# Nanobody mutations against a PadR-like regulator from Eubacterium

The target is a PadR-like family transcriptional regulator from Eubacterium, or possibly one domain of it.

Target sequence: MMIQQCKSCQGKNLERFIQPIILSILKQESEINGYAIIKKIGSYATFEGQSPDPTGVYRYLKQMAERGLIESSEAGRERRYSITPEGRHCLGNWRETLEEYQNRIRELCEELAQV

Starting nanobody (VHH): EVQLVESGGGTVQPGGSLRLSCEVSGTTFSIVMMGWDRQAPGKQRELVATIFSNGEIIYADSVKGRFAISRDKDKNTVYLEMNNLKPEDTAVYYCDVLLIDEERERDYDSWGQGTQVTVSS

In silico complex, binder last:
């Protein structure tokens, strides 16, 4: 997949797409716990019904909260997550980057078809 | 009921060292991560360090290179080695754990009562 050379969002492999998916989930639903987020990630076409490793997702949630992209709150012993304004901005940057990749891939496919 | 027992706090001079420990008991749920947060007077609780069940570790920038977190999986105990302590490290340190109950499809946060660390001459 050509995106191994991607410059945006600091990722170099497919696992970095977990971050924009988390942001998208939290833009649609606020105040949901980490296990619910894990299940919703598995429903994205990118993951083809394969739930990601829970430990990895909780690591992303922790890091994203530290970066201010999401926030957490406690309801009893349950931790719930919501997107922040900075997270919404970051999601917009992801959308722009992914659209650029889509265009570049389309152009490459057209070029390859001419040989 | 999940119980977290913290120990190892105390008062030290700047540049000193302390070792915190936290033992988790009373649960059969899977532990996804264990770690330490801290709260100084008049400030919000902040991350110090987290160790995940797969061995990955996160440190707050303010403690990188000075603190080291480790886990004894046989005892469900997490340790925090704190070196080169500074007055700004003065806080109540809370052990925390995240558990998952796969049957009920839920996660649970648990926190200890906290242990005081004071860095002063």
């Amino acid at each position: 997949m050509m995106i191994q050379q991607c410059k945006s969002c600091q990722g170099k492999n497919l696992e970095r797409f977990i971050q924009p998916i988390i942001l998208s989930i939290l833009k649609q639903e606020s105040e949901i716990n980490g296990y619910a987020i894990i299940k919703k990630i598995g429903s994205y076409a990118t993951f083809e019904g394969q739930s990601p490793d829970p430990t990895g997702v909780y690591r992303y949630l922790k890091q994203m909260a530290e970066r201010g992209l999401i926030e957490s709150s406690e309801a009893g012993r349950e931790r719930r997550y919501s997107i922040t304004p900075e997270g919404r901005h970051c999601l917009g940057n992801w959308r722009e980057t992914l659209e650029e990749y889509q265009n570049r891939i389309r152009e490459l496919c057209e070029e390859l078809a001419q040989v | 009921e999940v119980q977290l027992v913290e120990s190892g706090g105390g008062t030290v001079q700047p540049g000193g060292s302390l070792r915190l420990s936290c033992e988790v008991s009373g649960t059969t749920f899977s532990i996804v991560m264990m770690g330490w947060d801290r709260q100084a007077p008049g400030k919000q609780r902040e991350l110090v360090a987290t160790i995940f069940s797969n061995g990955e570790i996160i440190y707050a920038d303010s403690v990188k290179g000075r603190f080291a977190i480790s886990r004894d999986k046989d005892k469900n105990t997490v340790y925090l080695e704190m070196n080169n302590l500074k007055p700004e490290d003065t806080a109540v340190y809370y052990c925390d754990v995240l558990l998952i109950d796969e049957e009920r499809e839920r996660d649970y946060d648990s926190w200890g009562q906290g242990t005081q660390v004071t860095v002063s001459s």

The site spanned the target's helical residues G34, Y35, K39, T55, Y58, R59, K62, Q63 and E66, strand residues E74, E78 and R79, and loop residues N33, G76 and R77. It offered aromatic rings amid many charged, mostly basic side chains.

Every structure and every mutation's effect was computed, not measured. Each mutant was built on and compared with the running best, initially the starting nanobody. Numbering is sequential along each chain rather than by an antibody scheme, and residues are the nanobody's unless assigned to the target.

## F52Y/S110A

F52Y/S110A was predicted to impair binding. In CDR2, F52 had rested against the target's T55, Y58 and R59, and tyrosine no longer packed on Y58. In CDR3, alanine removed the hydrogen bond from S110 to the target's R77. Either loss could have mattered.

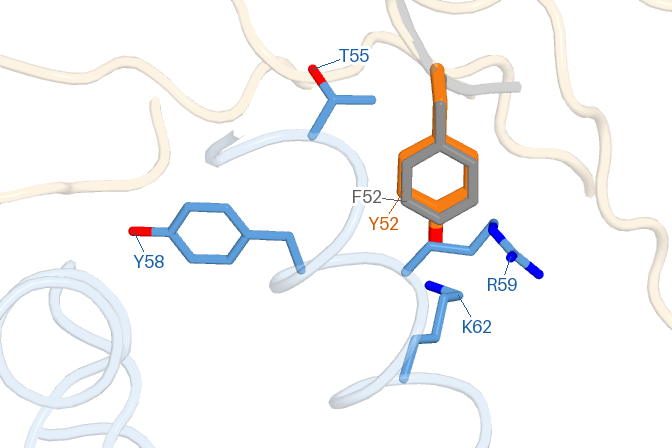
F52Y beside target T55, Y58, R59 and K62, with the old side chain gray, the new one orange and target residues blue. In every panel, a dashed line is a polar contact in that particular model; some don't hold up in repeat predictions, and the text doesn't count them.

## L98Y/R106Y

This CDR3 pair was expected to hurt. Y98 kept leucine's contact with the target's Y58 and also reached its R79, while Y106 lay against the target's E78, which arginine had only grazed. The added contacts did not explain the setback.

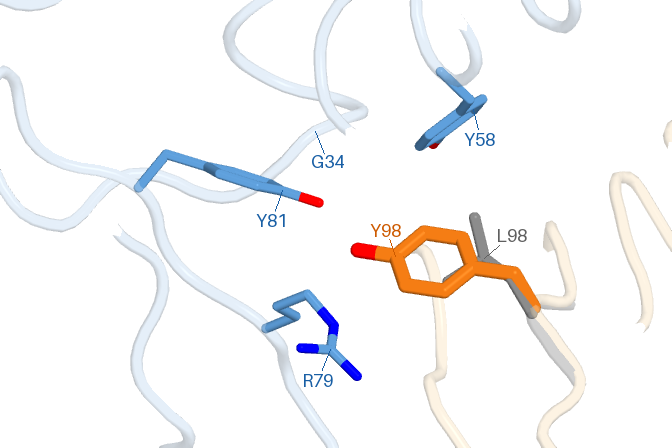
L98Y with target Y58, R79 and Y81.

## F52D/Y108R

Binding was predicted to weaken with F52D/Y108R. D52 formed a salt bridge to the target's R59, but E56 lost its own, and the ring's packing on target Y58 and R59 disappeared. Position 108 in CDR3 stayed marginal. Trading an aromatic surface for a relocated salt bridge was probably a poor exchange.

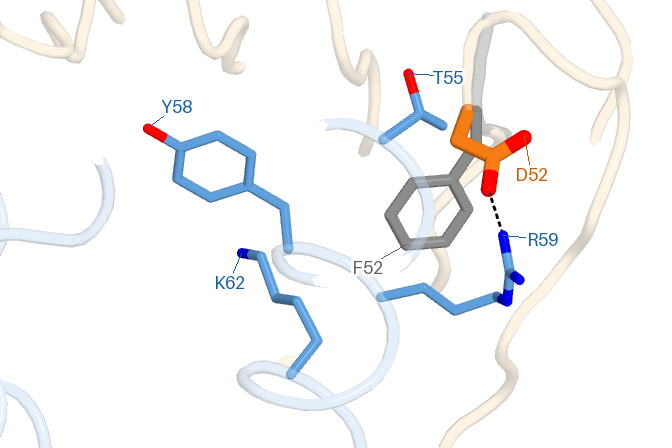
F52D with target T55, Y58 and R59.

## F52P/Y108E

F52P/Y108E was also expected to hurt. Proline only brushed the target's T55 and R59, and E56 lost its hold on that arginine. E108 gained a salt bridge to the target's R77, which apparently could not offset the disruption in CDR2.

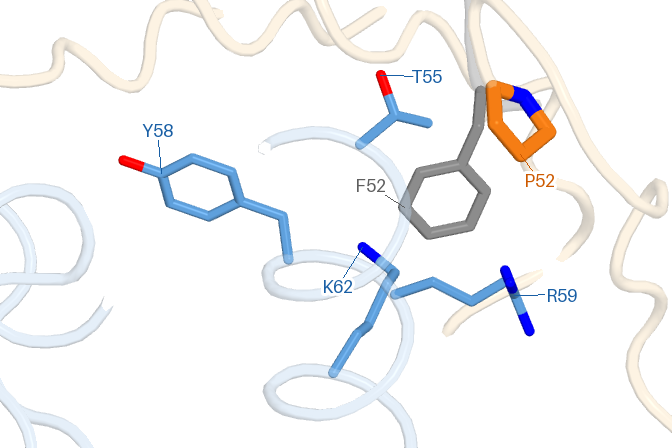
F52P with target T55, Y58 and R59.

## S30P/V32I

These CDR1 mutations left predicted binding about the same, and neither was kept. Position 30 made no stable target contact as either residue. Isoleucine extended valine's packing on the target's Y58 to its P54 and T55, while D109 lost packing on target R79.

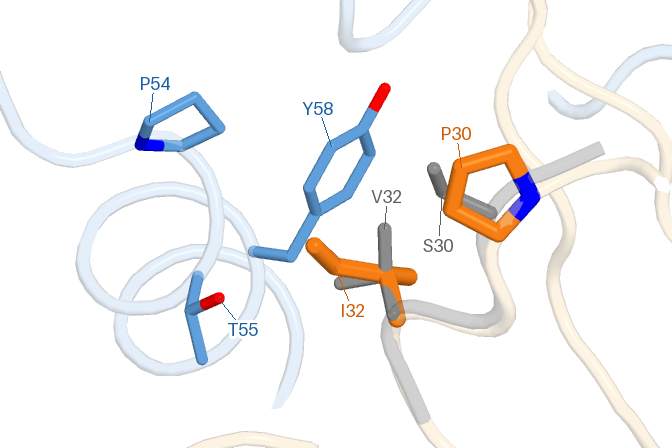
S30P/V32I with target P54, T55 and Y58.

## I58T/L98R

I58T/L98R was predicted to impair binding. The smaller threonine gave up CDR2's packing against the target's K62 and Q63. R98 still met the target's Y58 but brought a positive charge near its R79. Lost packing and repulsion were both plausible causes.

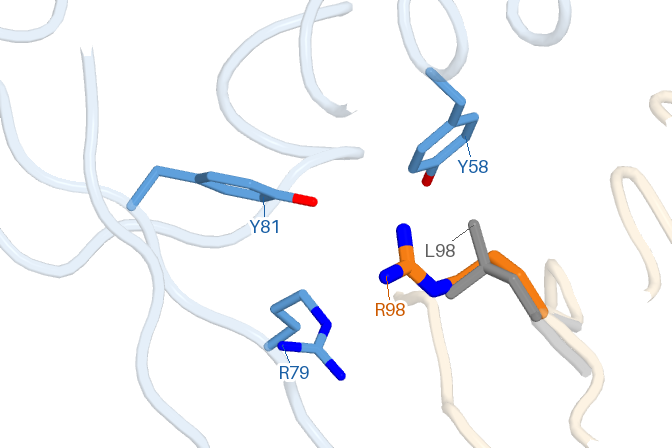
L98R with target Y58 and R79.

## E105Y/R106Y

This pair was expected to hurt severely, and no reliable complex emerged. E105, in CDR3, had lain against the target's Y35 and K39 and formed a salt bridge with the lysine. R106Y had been milder alongside L98Y, so suspicion fell on replacing the glutamate with a bulky, neutral ring.

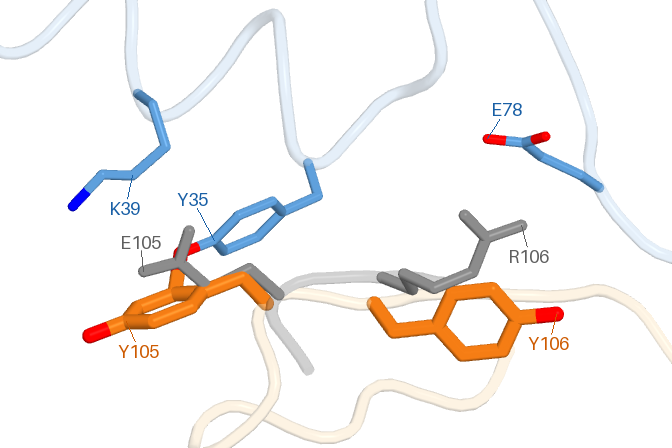
E105Y/R106Y with target Y35, K39 and E78.

## V32F/I58N

Predicted binding fell sharply with V32F/I58N, leaving the nanobody's placement uncertain. Phenylalanine may have been too large where valine met the target's Y58. Asparagine also removed a hydrophobic side chain from beside the target's K62 and Q63.

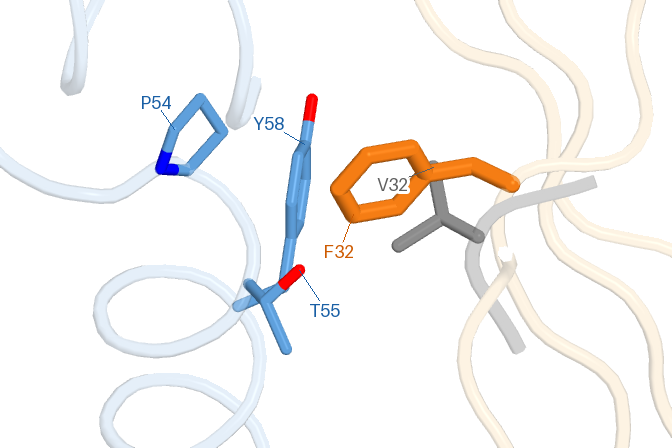
V32F with target P54, T55 and Y58.

## V32I/E56I

V32I/E56I was expected to hurt. I32 still packed on the target's Y58. In CDR2, I56 stayed against the target's R59 but could not form glutamate's salt bridge. Since V32I had appeared in a neutral mutant, the missing charge was the likelier cause.

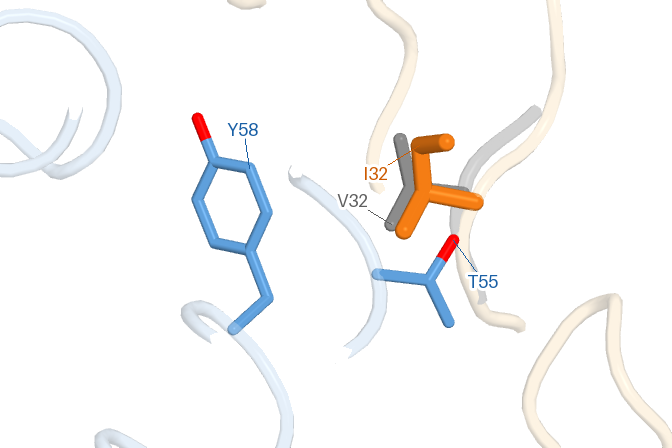
V32I with target T55 and Y58.

## F52Y/D109K

A large loss of binding was predicted for F52Y/D109K, with no trustworthy arrangement to inspect. D109, in CDR3, had formed a salt bridge to the target's R79, which lysine could instead repel. That may explain why F52Y fared worse here than with S110A.

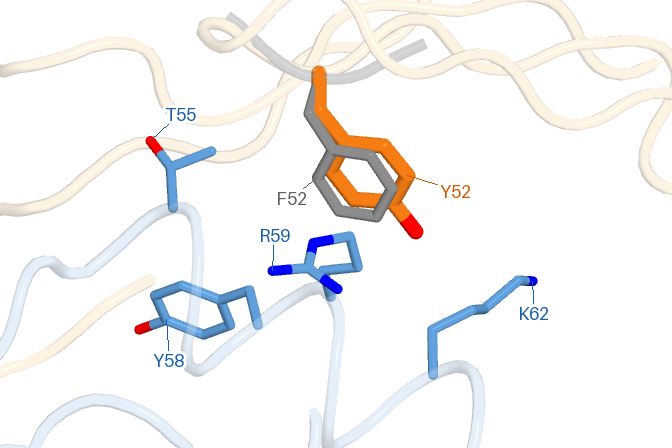
F52Y with target T55, Y58, R59 and K62.

## F52A/S53G

F52A/S53G was expected to hurt badly and could not be placed with confidence. It removed both the ring covering the target's T55, Y58 and R59 and the serine hydroxyl bonded to T55. Glycine may also have loosened CDR2.

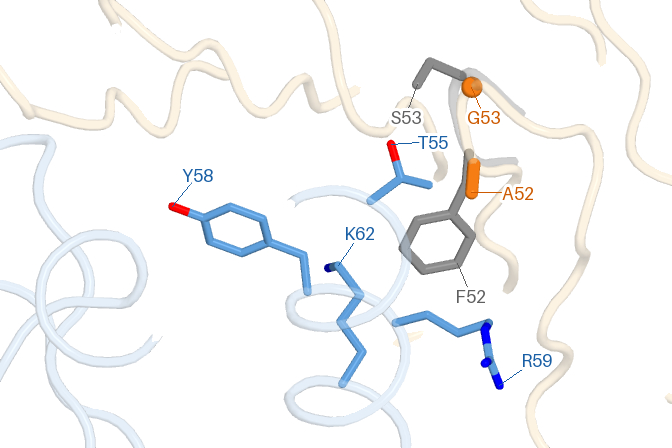
F52A/S53G with target T55, Y58 and R59.

## F52D/D107I

This mutant was predicted to impair binding greatly, and its binding mode was unresolved. D107, in CDR3, had hydrogen-bonded to the target's Y58 and to the backbone of its G34 and Y35. Isoleucine's side chain cannot make such bonds. F52D had retained a modelled interface with Y108R, pointing to D107I as the added burden.

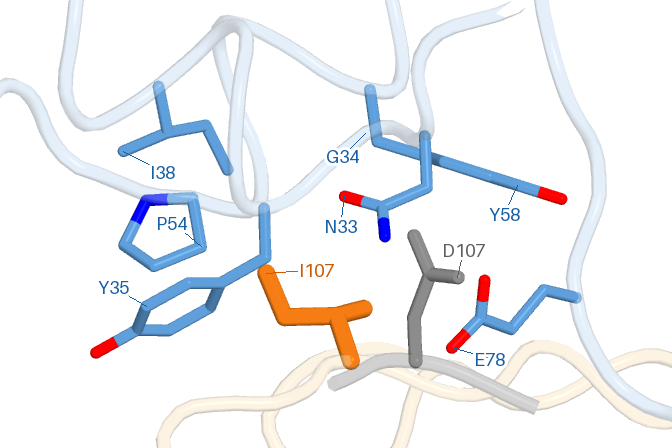
D107I with target G34, Y35 and Y58.

## N54K/I58W

N54K/I58W, both in CDR2, was expected to hurt. K54 kept asparagine's contact with the target's T55 and added a salt bridge to its D53. Tryptophan left the target's K62 and Q63 for its E66, which framework L47 no longer touched. The large ring may have fitted poorly, though the lysine could not be cleared.

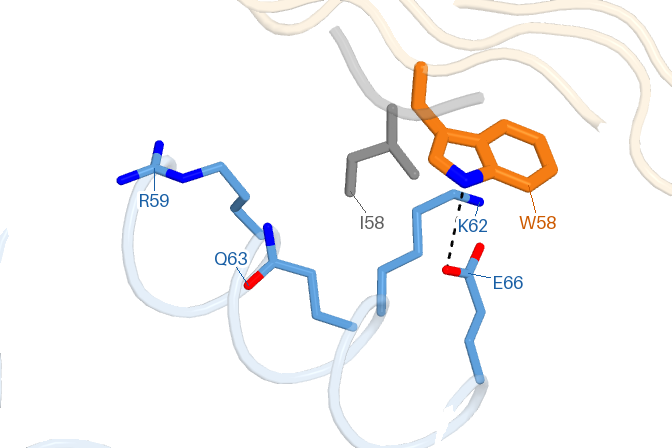
I58W with target K62, Q63 and E66.

## Y108R/D109F

Predicted binding was essentially unchanged by Y108R/D109F, which was not retained. R108 packed on the target's R77 despite their like charges. F109 lost the salt bridge to target R79 but kept the packing there and the backbone hydrogen bond to R77. It also removed a negative charge near the target's E74. Position 109 evidently did not require an acid.

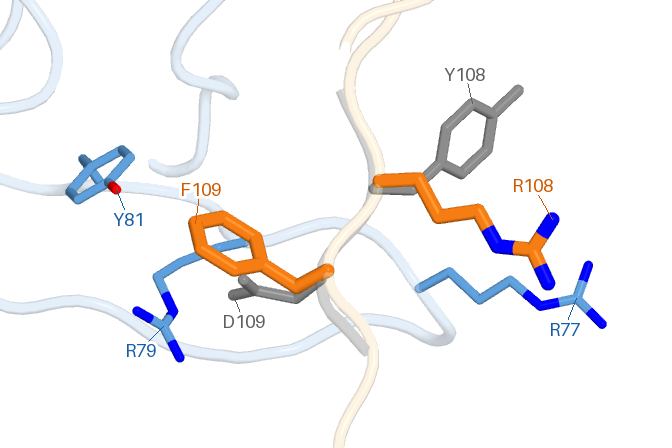
Y108R/D109F with target R77 and R79.

## E105W/D107T

E105W/D107T was expected to hurt heavily and yielded no dependable interface. It removed the acid paired with the target's K39 and the acid bonded to its G34, Y35 and Y58. Threonine is polar, but probably a poor substitute for a carboxylate at those backbone groups. The two effects could not be separated.

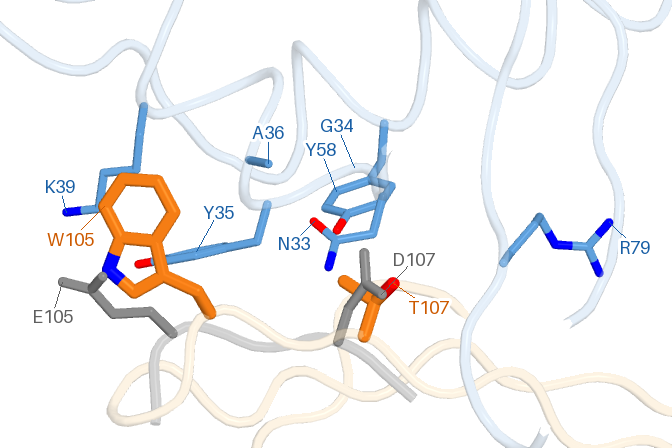
E105W/D107T with target G34, Y35, K39 and Y58.

## N54D/D109S

N54D/D109S was predicted to improve binding and became the running best. D54 stayed against the target's T55 and took over from E56 in the salt bridge to its R59. S109 replaced a like-charge encounter with the target's E74 with a hydrogen bond, and made another to the backbone of its R77. The salt bridge to target R79 passed to D96. Better charge matching at either position could have produced the gain.

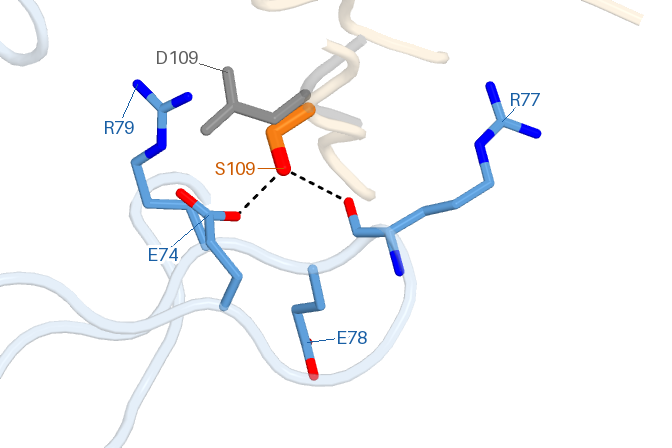
D109S with target E74, R77 and R79.

## M33Y/S109Y

M33Y/S109Y was expected to help and was carried forward, together with D54, as the running best. In CDR1, methionine had packed on the target's K62, whereas tyrosine covered its Y58 as well. Y109 traded serine's side-chain hydrogen bonds for packing on the target's E74 and a hydrogen bond to its R79, preserving the backbone pairing with R77.

T50 also gained a hydrogen bond to target K62, and I100 reached target Y35. The broader fit apparently outweighed the loss of D96's salt bridges to the target's K62 and R79, although neither tyrosine could be credited alone.

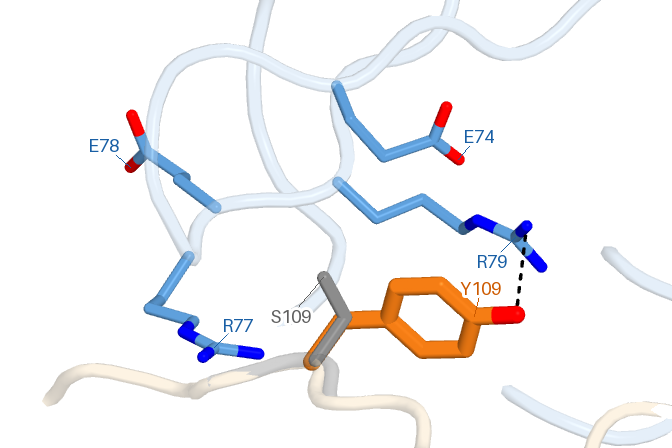
S109Y with target E74, R77 and R79.

## I58T/E105G

Weaker binding was predicted for I58T/E105G. Threonine lost isoleucine's contact with the target's Q63. Glycine abandoned the salt bridge to the target's K39 and only skimmed its Y35. An interface survived, hinting that bulk or the partner mutations had contributed to the larger losses with aromatics at 105.

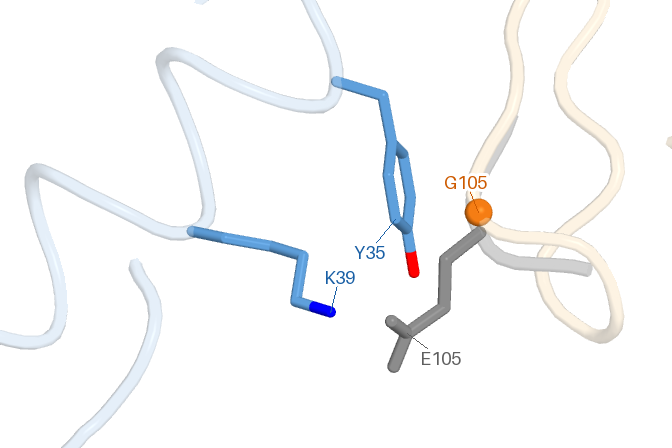
E105G with target Y35 and K39.

## L98I/Y108D

L98I/Y108D was expected to hurt. I98 still packed on the target's Y58, and D108 gained a salt bridge to its R77. However, F52 lost packing on target K62, and E105 lost packing on target K39. Isoleucine's different branching or the added acid may have shifted the fit.

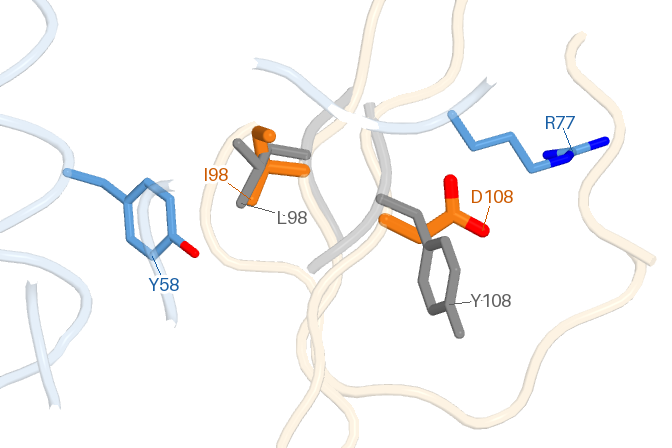
L98I/Y108D with target Y58 and R77.

## The final design

The best design was the M33Y/S109Y mutant, which differed from the start by M33Y/N54D/D109Y. It was predicted to bind far better than the starting nanobody, with a confidently modelled interface.

Final sequence: EVQLVESGGGTVQPGGSLRLSCEVSGTTFSIVYMGWDRQAPGKQRELVATIFSDGEIIYADSVKGRFAISRDKDKNTVYLEMNNLKPEDTAVYYCDVLLIDEERERDYYSWGQGTQVTVSS

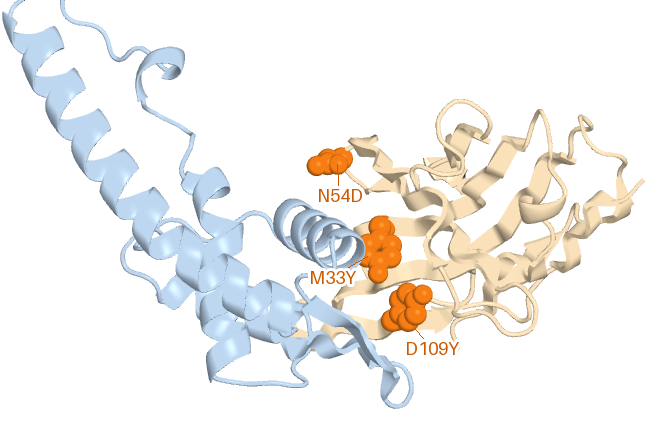
The final complex, with the target pale blue, the nanobody pale orange and the side chains that differ from the start shown as orange spheres.

## What the predictions favored

The modelled interface centered on the target's Y58, surrounded by V32, Y33, F52, L98, I100 and D107. The predictions favored a compact aliphatic residue at 32, tyrosine at 33, phenylalanine at 52 and leucine at 98, plus isoleucine at 58 against the target's Q63. S53 and T50 supplied hydroxyls to the target's T55 and K62.

Acids were favored at specific places: D107 at the backbone of the target's G34 and Y35, E105 at its K39, and D54, with E56 nearby, at its R59. Between the target's E74 and R79, the best designs carried a neutral hydrogen-bonding residue at 109, ultimately tyrosine, with its backbone paired to target R77.

The changes to avoid were replacing F52, I58, L98, E105 or D107, putting a large ring at 32, and placing positive charge near the target's R79. New salt bridges from positions 52 and 108, or from lysine at 54, did not rescue mutants that lost packing elsewhere. Because all mutations came in pairs, these single-position preferences remained inferences.